Side-chain swaps in a minibinder against a Paenibacillus regulator

The starting design is a 71-residue minibinder that lays its first and third helices across a surface made mostly of loops on its target, a putative transcriptional regulator from Paenibacillus. All structures and outcomes here are computed predictions, untested by experiment.

Target sequence: MLSLSTDEQSLLVYEALASKPRLAILRMVAEQPLSVKEIADRLSFSSATVTVHIRKLEEAGLLLCRAAPGKHGQQKICSLTHAQFEGRFDKQRHADHSYTCSIRVGHYTDYAIKPTCGLAASSGFIGQIDDPRYFSDPLHFNADVIWFGEGYVEYRIPNYLLKYQQLERLEISLEMCSEAPGANENWPSDIFFELNRRHVGTWTCPGDFGDKRGALNPDWWPRINKTQYGLLKIITINEEGSFIDGLPLSGVTIRDLDLAYGADIPLRIGVAPDARHVGGVTLFGQQFGNYNQNIEVEFRCKPSGAPPR

Starting binder: GETPTERARRFRRVVSRMWDLLLAEDPDLDEIERLLDELAEAVVDIEQAYTLEHLRRQYRIVRRARARRGR

Predicted complex (target, then binder):
């Protein structure tokens, strides 16, 4: 989530948003990544005009555009950097309204996965690729990228909610893609998310990406025939339902999760063996891909007055 | 012929089945050998070649353990 205020850094974003064409671009790209040519065609603008708008959105940090192979040679594919933003006239820093935790991709507490599979830290591969037994290796905690062909990994999200707090929104942010042999931008995978044992939805990932080197990848990471980066996805569960990048994922609400005071929250991410698209999944943490982050979880509570003493 | 996508899916299926067999209490050595040959035909890149070599090493370990117990 992008946080805006009345500071000078936020002004660049507000200026980029104050445009009907740029709002239309954001709406289209929110549904799926699009090329500059596709955007131009849909808006009936020249590619030059669209490029000016795209640059403004990029400079504001609202779009990420990358070169990719297309029907007519190289094309520029544009995607959202954030699915939503929040604006405040004051900076709220009270811990009783929200908190975050960061979970490394190697810090799963349970798994049931099948090849193709592997784990890596910035220092190298952990064990042998395509040997699923290394998901139990003690060094698995050091992984900053993991991948598997089907099955799931499970994380425990610590629950620091106090009894008087009412959770209204849970957000989970991570970089991920499917798991093709090598890299293949047309390798669909039905990636499911389970939170507190409740299926919150399935997202069909379009592929995994290797047209450019991931900006964070260590030098030893293979440049050719290997996944380089994923897509940043934001899963939101609130009082209205579950969403991915602001788009409906399911009707499962915060209330439906049935979170218990003092209980950890299991998060499963995976690909069911009976999915329509069994294309695997790659999960990126820090130091791999394009986003230097772990699995980031934010709890947002309703305002509730002063906490008990 | 088999497309690159079909070959990639077959490779994944065979690797998964290989681990089921290698980790079984009484592994079917003849089936493992057959699947190693199938993987060798499917290999198209260096990572797959490393996977095949690793599976061959694991098979030799399992085979040697079986031979020792038979003596």
């Amino acid at each position: 989530m992008l946080s805006l205020s009345t500071d000078e850094q936020s002004l660049l974003v507000y200026e980029a948003l104050a445009s009907k064409p740029r709002l239309a671009i954001l709406r289209m790209v929110a549904e799926q990544p699009l090329s500059v040519k596709e955007i131009a065609d849909r808006l009936s603008f020249s590619s030059a005009t669209v490029t000016v708008h795209i640059r403004k959105l990029e400079e504001a940090g609202l779009l990420l555009c990358r070169a990719a192979p297309g029907k007519h040679g190289q094309q520029k594919i544009c995607s959202l950097t954030h699915a939503q933003f929040e604006g405040r006239f004051d900076k709220q820093r009270h811990a009783d309204h929200s908190y975050t935790c960061s979970i490394r991709v190697g810090h799963y507490t349970d798994y049931a996965i099948k090849p193709t599979c592997g784990l890596a830290a910035s220092s190298g591969f952990i064990g042998q690729i395509d040997d699923p037994r290394y998901f139990s290796d003690p060094l698995h905690f050091n992984a900053d990228v993991i991948w598997f062909g089907e099955g799931y990994v499970e994380y425990r999200i610590p629950n620091y909610l106090l009894k008087y707090q009412q959770l209204e929104r849970l957000e989970i942010s991570l970089e991920m893609c499917s798991e093709a042999p090598g890299a293949n931008e047309n390798w669909p995978s039905d990636i499911f998310f389970e939170l507190n044992r409740r299926h919150v939805g399935t997202w069909t990932c379009p592929g995994d990406f290797g047209d450019k080197r991931g900006a964070l990848n260590p030098d030893w990471w293979p440049r050719i025939n290997k996944t380089q980066y994923g897509l940043l996805k934001i899963i939101t569960i609130n009082e209205e339902g579950s969403f991915i990048d602001g788009l409906p994922l399911s009707g499962v609400t915060i209330r439906d999760l049935d979170l218990a005071y003092g209980a950890d929250i299991p998060l499963r991410i995976g690909v069911a063996p009976d999915a329509r698209h069994v294309g695997g999944v790659t999960l990126f943490g820090q130091q791999f891909g394009n986003y230097n982050q772990n699995i980031e979880v934010e709890f947002r509570c309703k305002p509730s007055g002063a906490p008990p003493r | 012929g088999e497309t690159p996508t079909e070959r990639a899916r077959r490779f994944r299926r065979v690797v998964s089945r290989m681990w089921d067999l290698l980790l079984a209490e009484d592994p079917d050595l003849d089936e493992i050998e057959r699947l190693l040959d199938e993987l060798a035909e499917a290999v198209v890149d260096i990572e797959q070649a490393y996977t095949l070599e690793h599976l061959r090493r694991q098979y030799r370990i399992v085979r040697r353990a079986r031979a020792r117990r038979g003596r």

On the binder's first helix, Thr5, Ala8 and Arg9 gather around target Trp187, Arg12 reaches target Thr116, and Val15 rests on target Pro115. Binder Trp19 lies along the target stretch from Asp130 to Arg133, to which Thr51, His54 and Gln58 of the third helix also hydrogen-bond. Binder Glu47 forms a salt bridge with target Lys226.

The first candidate swaps binder His54 to Leu. The histidine lies against target Gln128 and Asp131 and hydrogen-bonds to the latter. Does this undermine what the starting design does well?

Yes, predicted binding falls sharply, and the starting design stays. The binder cannot be placed reliably, so its new contacts are unknown. Leucine cannot hydrogen-bond through its side chain, which suggests that target Asp131 needs a polar partner.

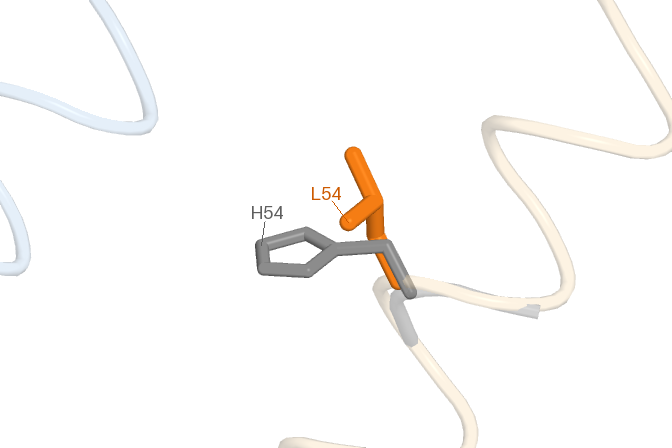
His54 to Leu, with the old binder overlaid on the new pose, the old side chain gray and the new orange; target residues, blue in other close-ups, are too distant to draw. In every panel, a dashed line is a polar contact in that particular model; the text goes by what most predictions agree on, which may be fewer bonds.

Binder Val15 makes a nonpolar contact with target Pro115. What verdict describes the binding consequence of Val15 to Tyr?

Decline, by prediction, so valine stays. The tyrosine still touches target Pro115 and adds a hydrogen bond to the Asp130 backbone, while Pro115 loses contact with binder Arg12 and meets binder Trp19. The larger ring may disturb its neighbors more than the new bond repays.

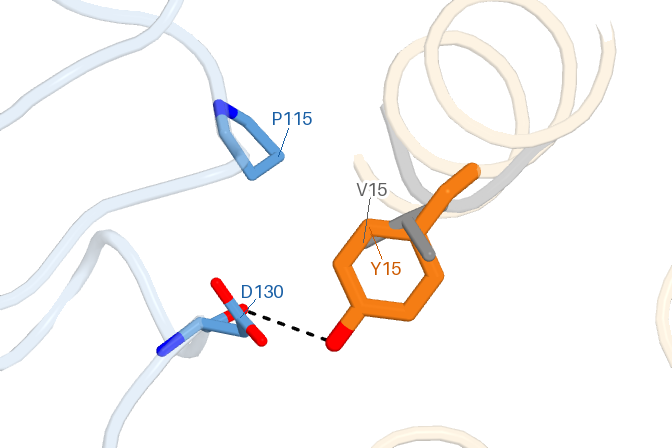
Val15 to Tyr beside target Pro115 and Asp130.

Binder Arg12 touches target Pro115 and Gly149 and hydrogen-bonds to Thr116 and the Glu179 backbone. Is Arg12 to Lys affinity-enhancing, affinity-reducing or affinity-neutral?

It is predicted to be affinity-enhancing, and this becomes the best design so far. Lysine keeps those hydrogen bonds and settles against target Thr116, Pro181 and Trp187, while binder Ser16 meets target Pro115. Its smaller tip probably fits among these loops more easily while offering the same positive charge.

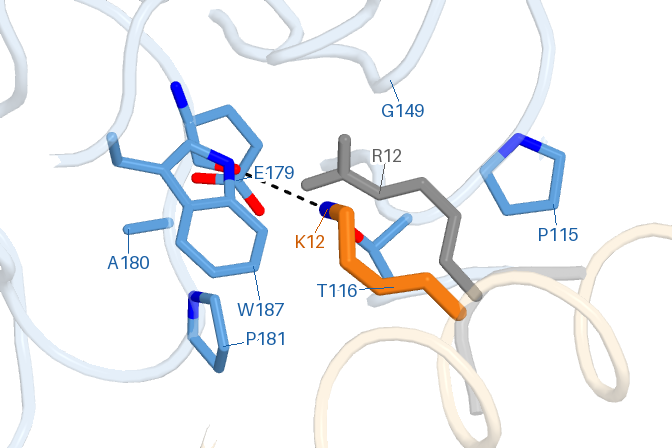
Arg12 to Lys among target Thr116, Gly149, Glu179, Pro181 and Trp187.

Imagine a binder that differs from this one by Lys12 to Arg, Gln48 to Thr and Tyr50 to Glu. Lys12 holds the contacts just described. On the third helix, Gln48 only grazes target Pro181, and Tyr50 has no lasting target contact. How would affinity compare?

Computed affinity is higher, and all three swaps carry forward. Arg12 now touches target Thr116, Gly149 and Val278 and bonds to the Gly149 backbone. Binder Phe11 gains contact with target Pro181, while binder Ser16 and Glu47 lose their packing against target Pro115 and Lys226, respectively. Neither Thr48 nor Glu50 steadily touches the target. Since this pair is all that differs from the start, it appears to help indirectly, though the contacts do not show how or which swap matters.

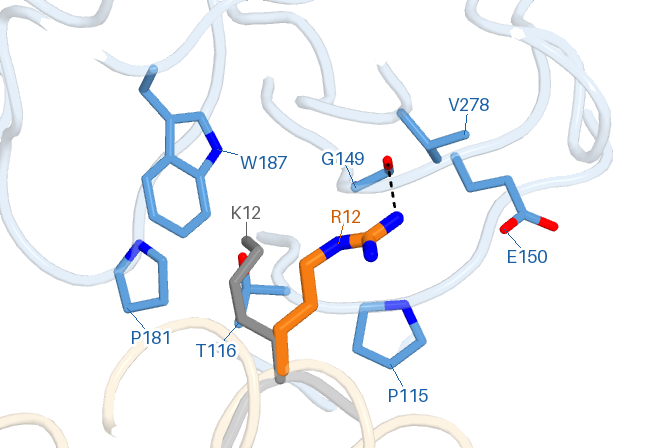
Lys12 to Arg near target Thr116, Gly149 and Val278.

Binder Arg66, late in the third helix, makes no persistent contact with the target. What does Arg66 to Met do to binding?

Nothing notable: modelled binding holds about steady, and the swap is not kept. Methionine does not engage the target either, which likely explains why losing the charge matters so little.

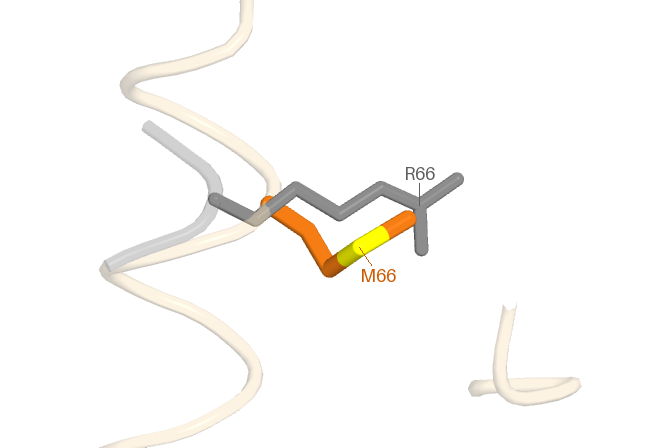
Arg66 to Met, with no target residue near enough to draw.

The next candidate combines binder Phe11 to Ala, Leu23 to Ser and Asp45 to Ser. On the first helix, Phe11 sits against target Thr116 and Pro181, and Leu23 brushes target Arg133. Asp45, in a loop, hydrogen-bonds to target Asn225. Is binding preserved?

No, it is predicted to be greatly reduced, with no dependable bound arrangement, and the swaps are dropped. Removing the aromatic ring plausibly leaves a gap at the interface, but either serine could share the blame.

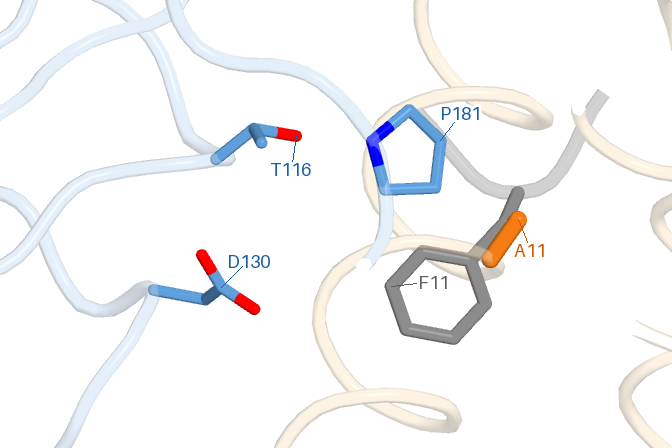
Phe11 to Ala beside target Thr116, Asp130 and Pro181.

Now take binder Ser16 to Leu, Trp19 to Ala and Asp45 to Asn. Ser16 skims target Lys114 and Pro115, and Asp45 bonds to target Asn225. Trp19 covers target Pro115, Asp131, Pro132 and Arg133 and bonds to the Asp130 backbone. Do these swaps undermine the best design so far?

Yes, expected binding is far weaker, and none is kept. The binder's position is too uncertain for contacts to be read. Alanine replaces neither tryptophan's broad surface nor its ring hydrogen-bond donor, making that swap the likeliest cause, although it is not tested alone.

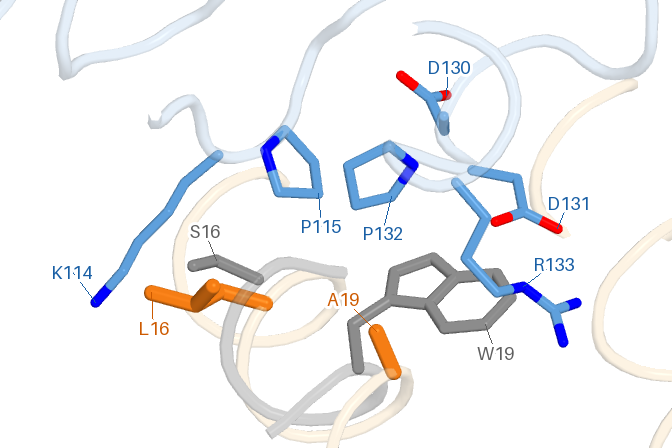
Trp19 to Ala and Ser16 to Leu near target Lys114, Pro115 and Asp130 through Arg133.

Toward the end of the first helix, binder Asp20 lightly touches target Lys114, as binder Leu23 does target Arg133. What follows from Asp20 to Glu together with Leu23 to Gln?

Decline, predicted to be steep, so both are discarded. No trustworthy placement emerges, and such faint original contacts do not explain the loss. Leucine might support the binder's own fold, but the two swaps cannot be separated.

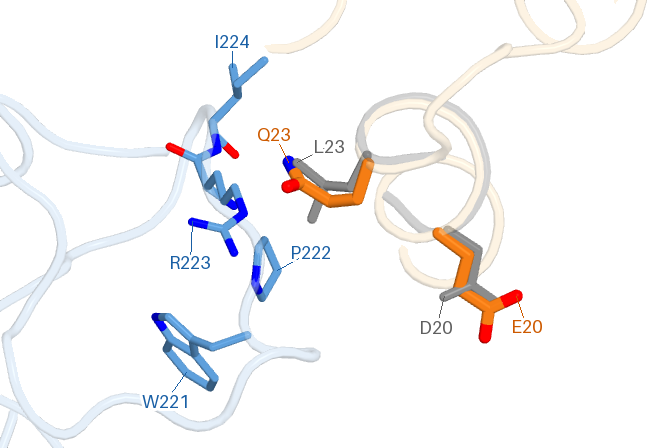
Leu23 to Gln and Asp20 to Glu, with the old binder overlaid on the new pose, near target Trp221 through Ile224.

Binder Phe11 touches target Thr116 and Pro181, while binder Arg12 touches target Thr116, Gly149 and Val278 and bonds to the Gly149 backbone. Should Phe11 to Tyr with Arg12 to Lys be classed as enhancing affinity, reducing it or neutral?

The pair enhances predicted affinity and gives the new best design so far. Tyrosine keeps the ring contacts and adds a hydrogen bond to target Asp130. Lysine bonds to the backbones of target Gly149 and Val278, and binder Glu47 again nestles against target Lys226. The added hydroxyl is a plausible contributor, but lysine helps on its own in an earlier candidate, so the credit cannot be divided.

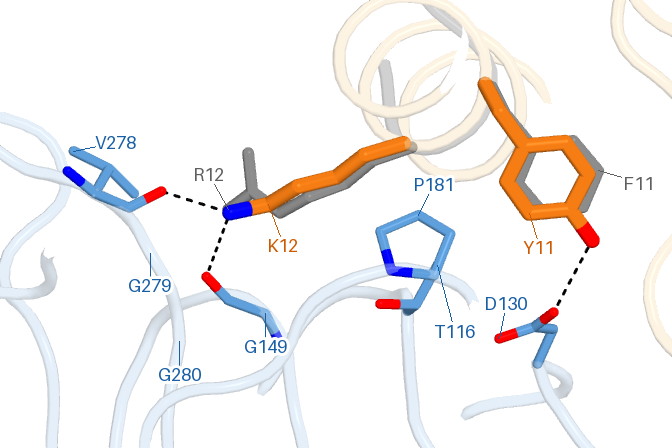
Arg12 to Lys and Phe11 to Tyr among target Thr116, Asp130, Gly149, Pro181 and Val278.

Suppose the only further change is binder Gln58 to Trp, replacing a side chain that hydrogen-bonds to target Arg133. How would affinity compare?

Modelled affinity is lower, so glutamine stays. Tryptophan leans on target Arg133 but loses the hydrogen bond. Aromatic rings often pair well with arginine, yet this site seems to prefer an acceptor such as the glutamine oxygen.

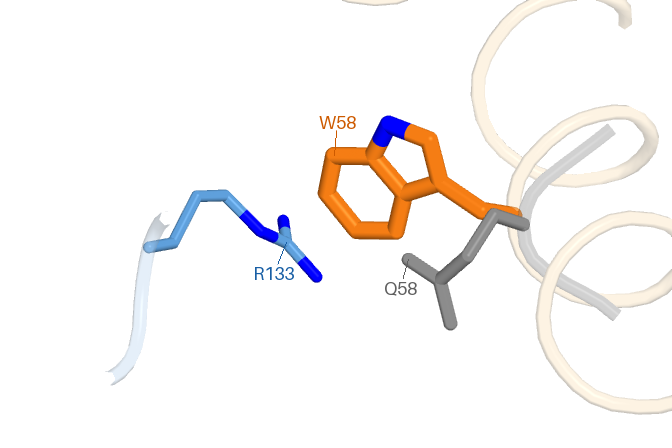
Gln58 to Trp beside target Arg133.

Another candidate carries binder Thr5 to Ile, Lys12 to Arg and His54 to Tyr. Thr5 touches target Trp187 and bonds to Asn184, Lys12 bonds to target Gly149 and Val278, and His54 bonds to target Asp131. What does this set do to binding?

It weakens predicted binding and is set aside. Arg12 keeps the backbone bonds, and Tyr54 keeps histidine's contacts, including the hydrogen bond. Ile5 loses its bond and only skims target Asn184, Asn186 and Trp187. That is the most visible loss, though the other swaps may also cost something.

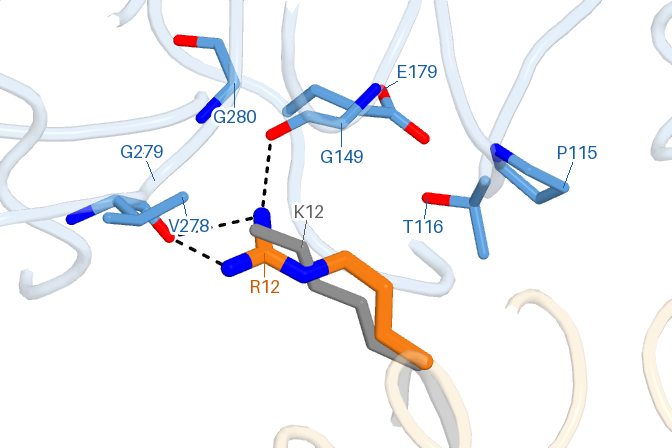
Lys12 to Arg near target Pro115, Thr116, Gly149, Val278 and Gly279.

Binder Lys12 lies against target Thr116 and Gly149 while making its backbone hydrogen bonds. Is binding preserved with Lys12 to Val alone?

No, computed binding drops drastically, and lysine is retained. The bound position is too doubtful to interpret. Valine is short, branched and uncharged, so it presumably cannot reach or satisfy the backbone oxygens available to both lysine and arginine.

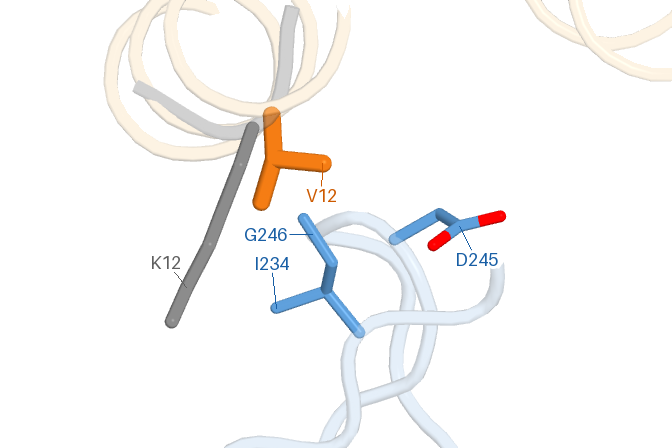
Lys12 to Val, with the old binder overlaid on the new pose, near target Ile234, Asp245 and Gly246.

Consider binder Lys12 to Arg, Asp45 to Asn and Glu47 to Val. Lys12 bonds to target Gly149 and Val278, Asp45 bonds to target Asn225, and Glu47 touches target Ile129 while pairing with Lys226. Do these swaps undermine the best design so far?

Yes, binding is predicted to weaken, and none carries forward. Arg12 keeps the backbone bonds, and Asn45 bonds to the backbone of target Asn225. Val47 still touches target Ile129 but gives up Lys226, and the salt bridge from binder Asp20 to target Lys114 also disappears. Lost charge pairing is a reasonable explanation, though no swap is isolated.

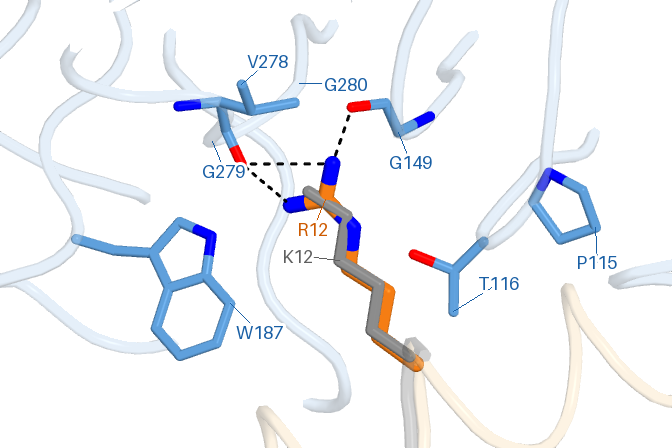
Lys12 to Arg among target Thr116, Gly149, Trp187, Val278 and Gly279.

Binder Ala8 tucks against target Pro181 and Trp187, binder Arg9 lies on that same tryptophan, and binder Glu47 meets target Ile129 and Lys226. Which word sums up Ala8 to Glu, Arg9 to Leu and Glu47 to Val together?

Decline, and a large one by prediction, so the swaps are rejected. Glu8 and Leu9 keep the old contacts, and Glu8 adds a bond to target Asn184, but Val47 loses the salt bridge. Binder Lys12 also shifts from target Gly149 and Val278 toward Glu179 and Trp187. A larger, charged residue at position 8 may disturb this region and compound the loss at 47, but the individual effects are unresolved.

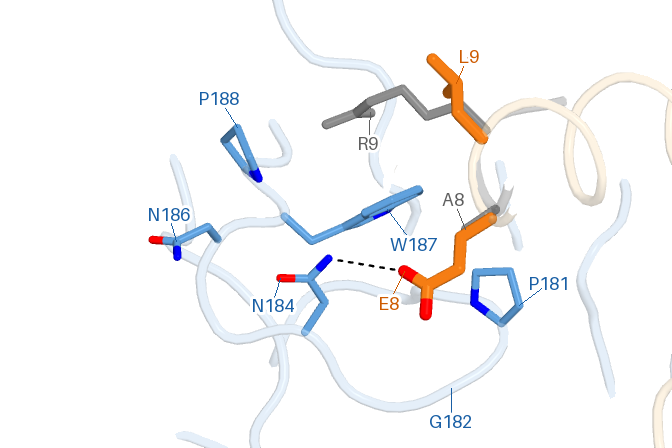
Ala8 to Glu and Arg9 to Leu near target Pro181, Asn184 and Trp187.

The best design overall differs from the start by Phe11 to Tyr, Arg12 to Lys, Gln48 to Thr and Tyr50 to Glu. It is predicted to bind far better, with a confidently modelled interface.

Its sequence: GETPTERARRYKRVVSRMWDLLLAEDPDLDEIERLLDELAEAVVDIETAETLEHLRRQYRIVRRARARRGR

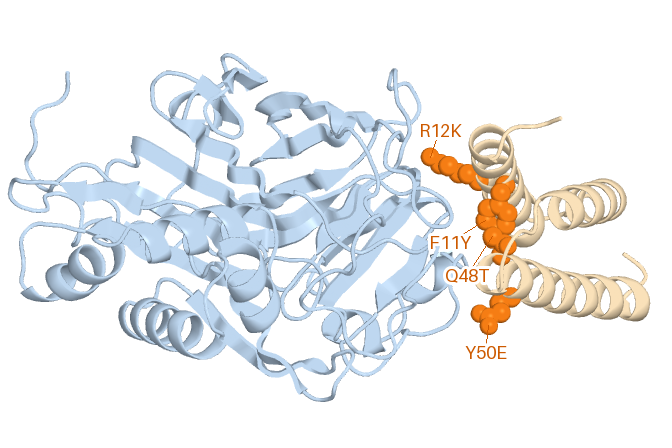
The whole final complex, with the target pale blue, the binder pale orange and side chains that differ from the start as orange spheres.

On the binder's first helix, the predictions favor a long, positive hydrogen-bond donor at position 12, with lysine ahead of arginine in the only direct comparison. They favor an aromatic ring at 11, where tyrosine can reach target Asp130, and compact valine at 15. Combined swaps give less direct support to tryptophan at 19, threonine at 5 and alanine at 8.

On the third helix, they favor polar partners for the target's charges: binder His54 for Asp131, binder Gln58 for Arg133 and probably binder Glu47 for Lys226. Binder Thr48 and Glu50 are favored together despite lacking steady contacts. The predictions argue against adding bulk at 15, changing Asp20 and Leu23 merely because their contacts look slight, and trading hydrogen bonds or salt bridges for nonpolar contact.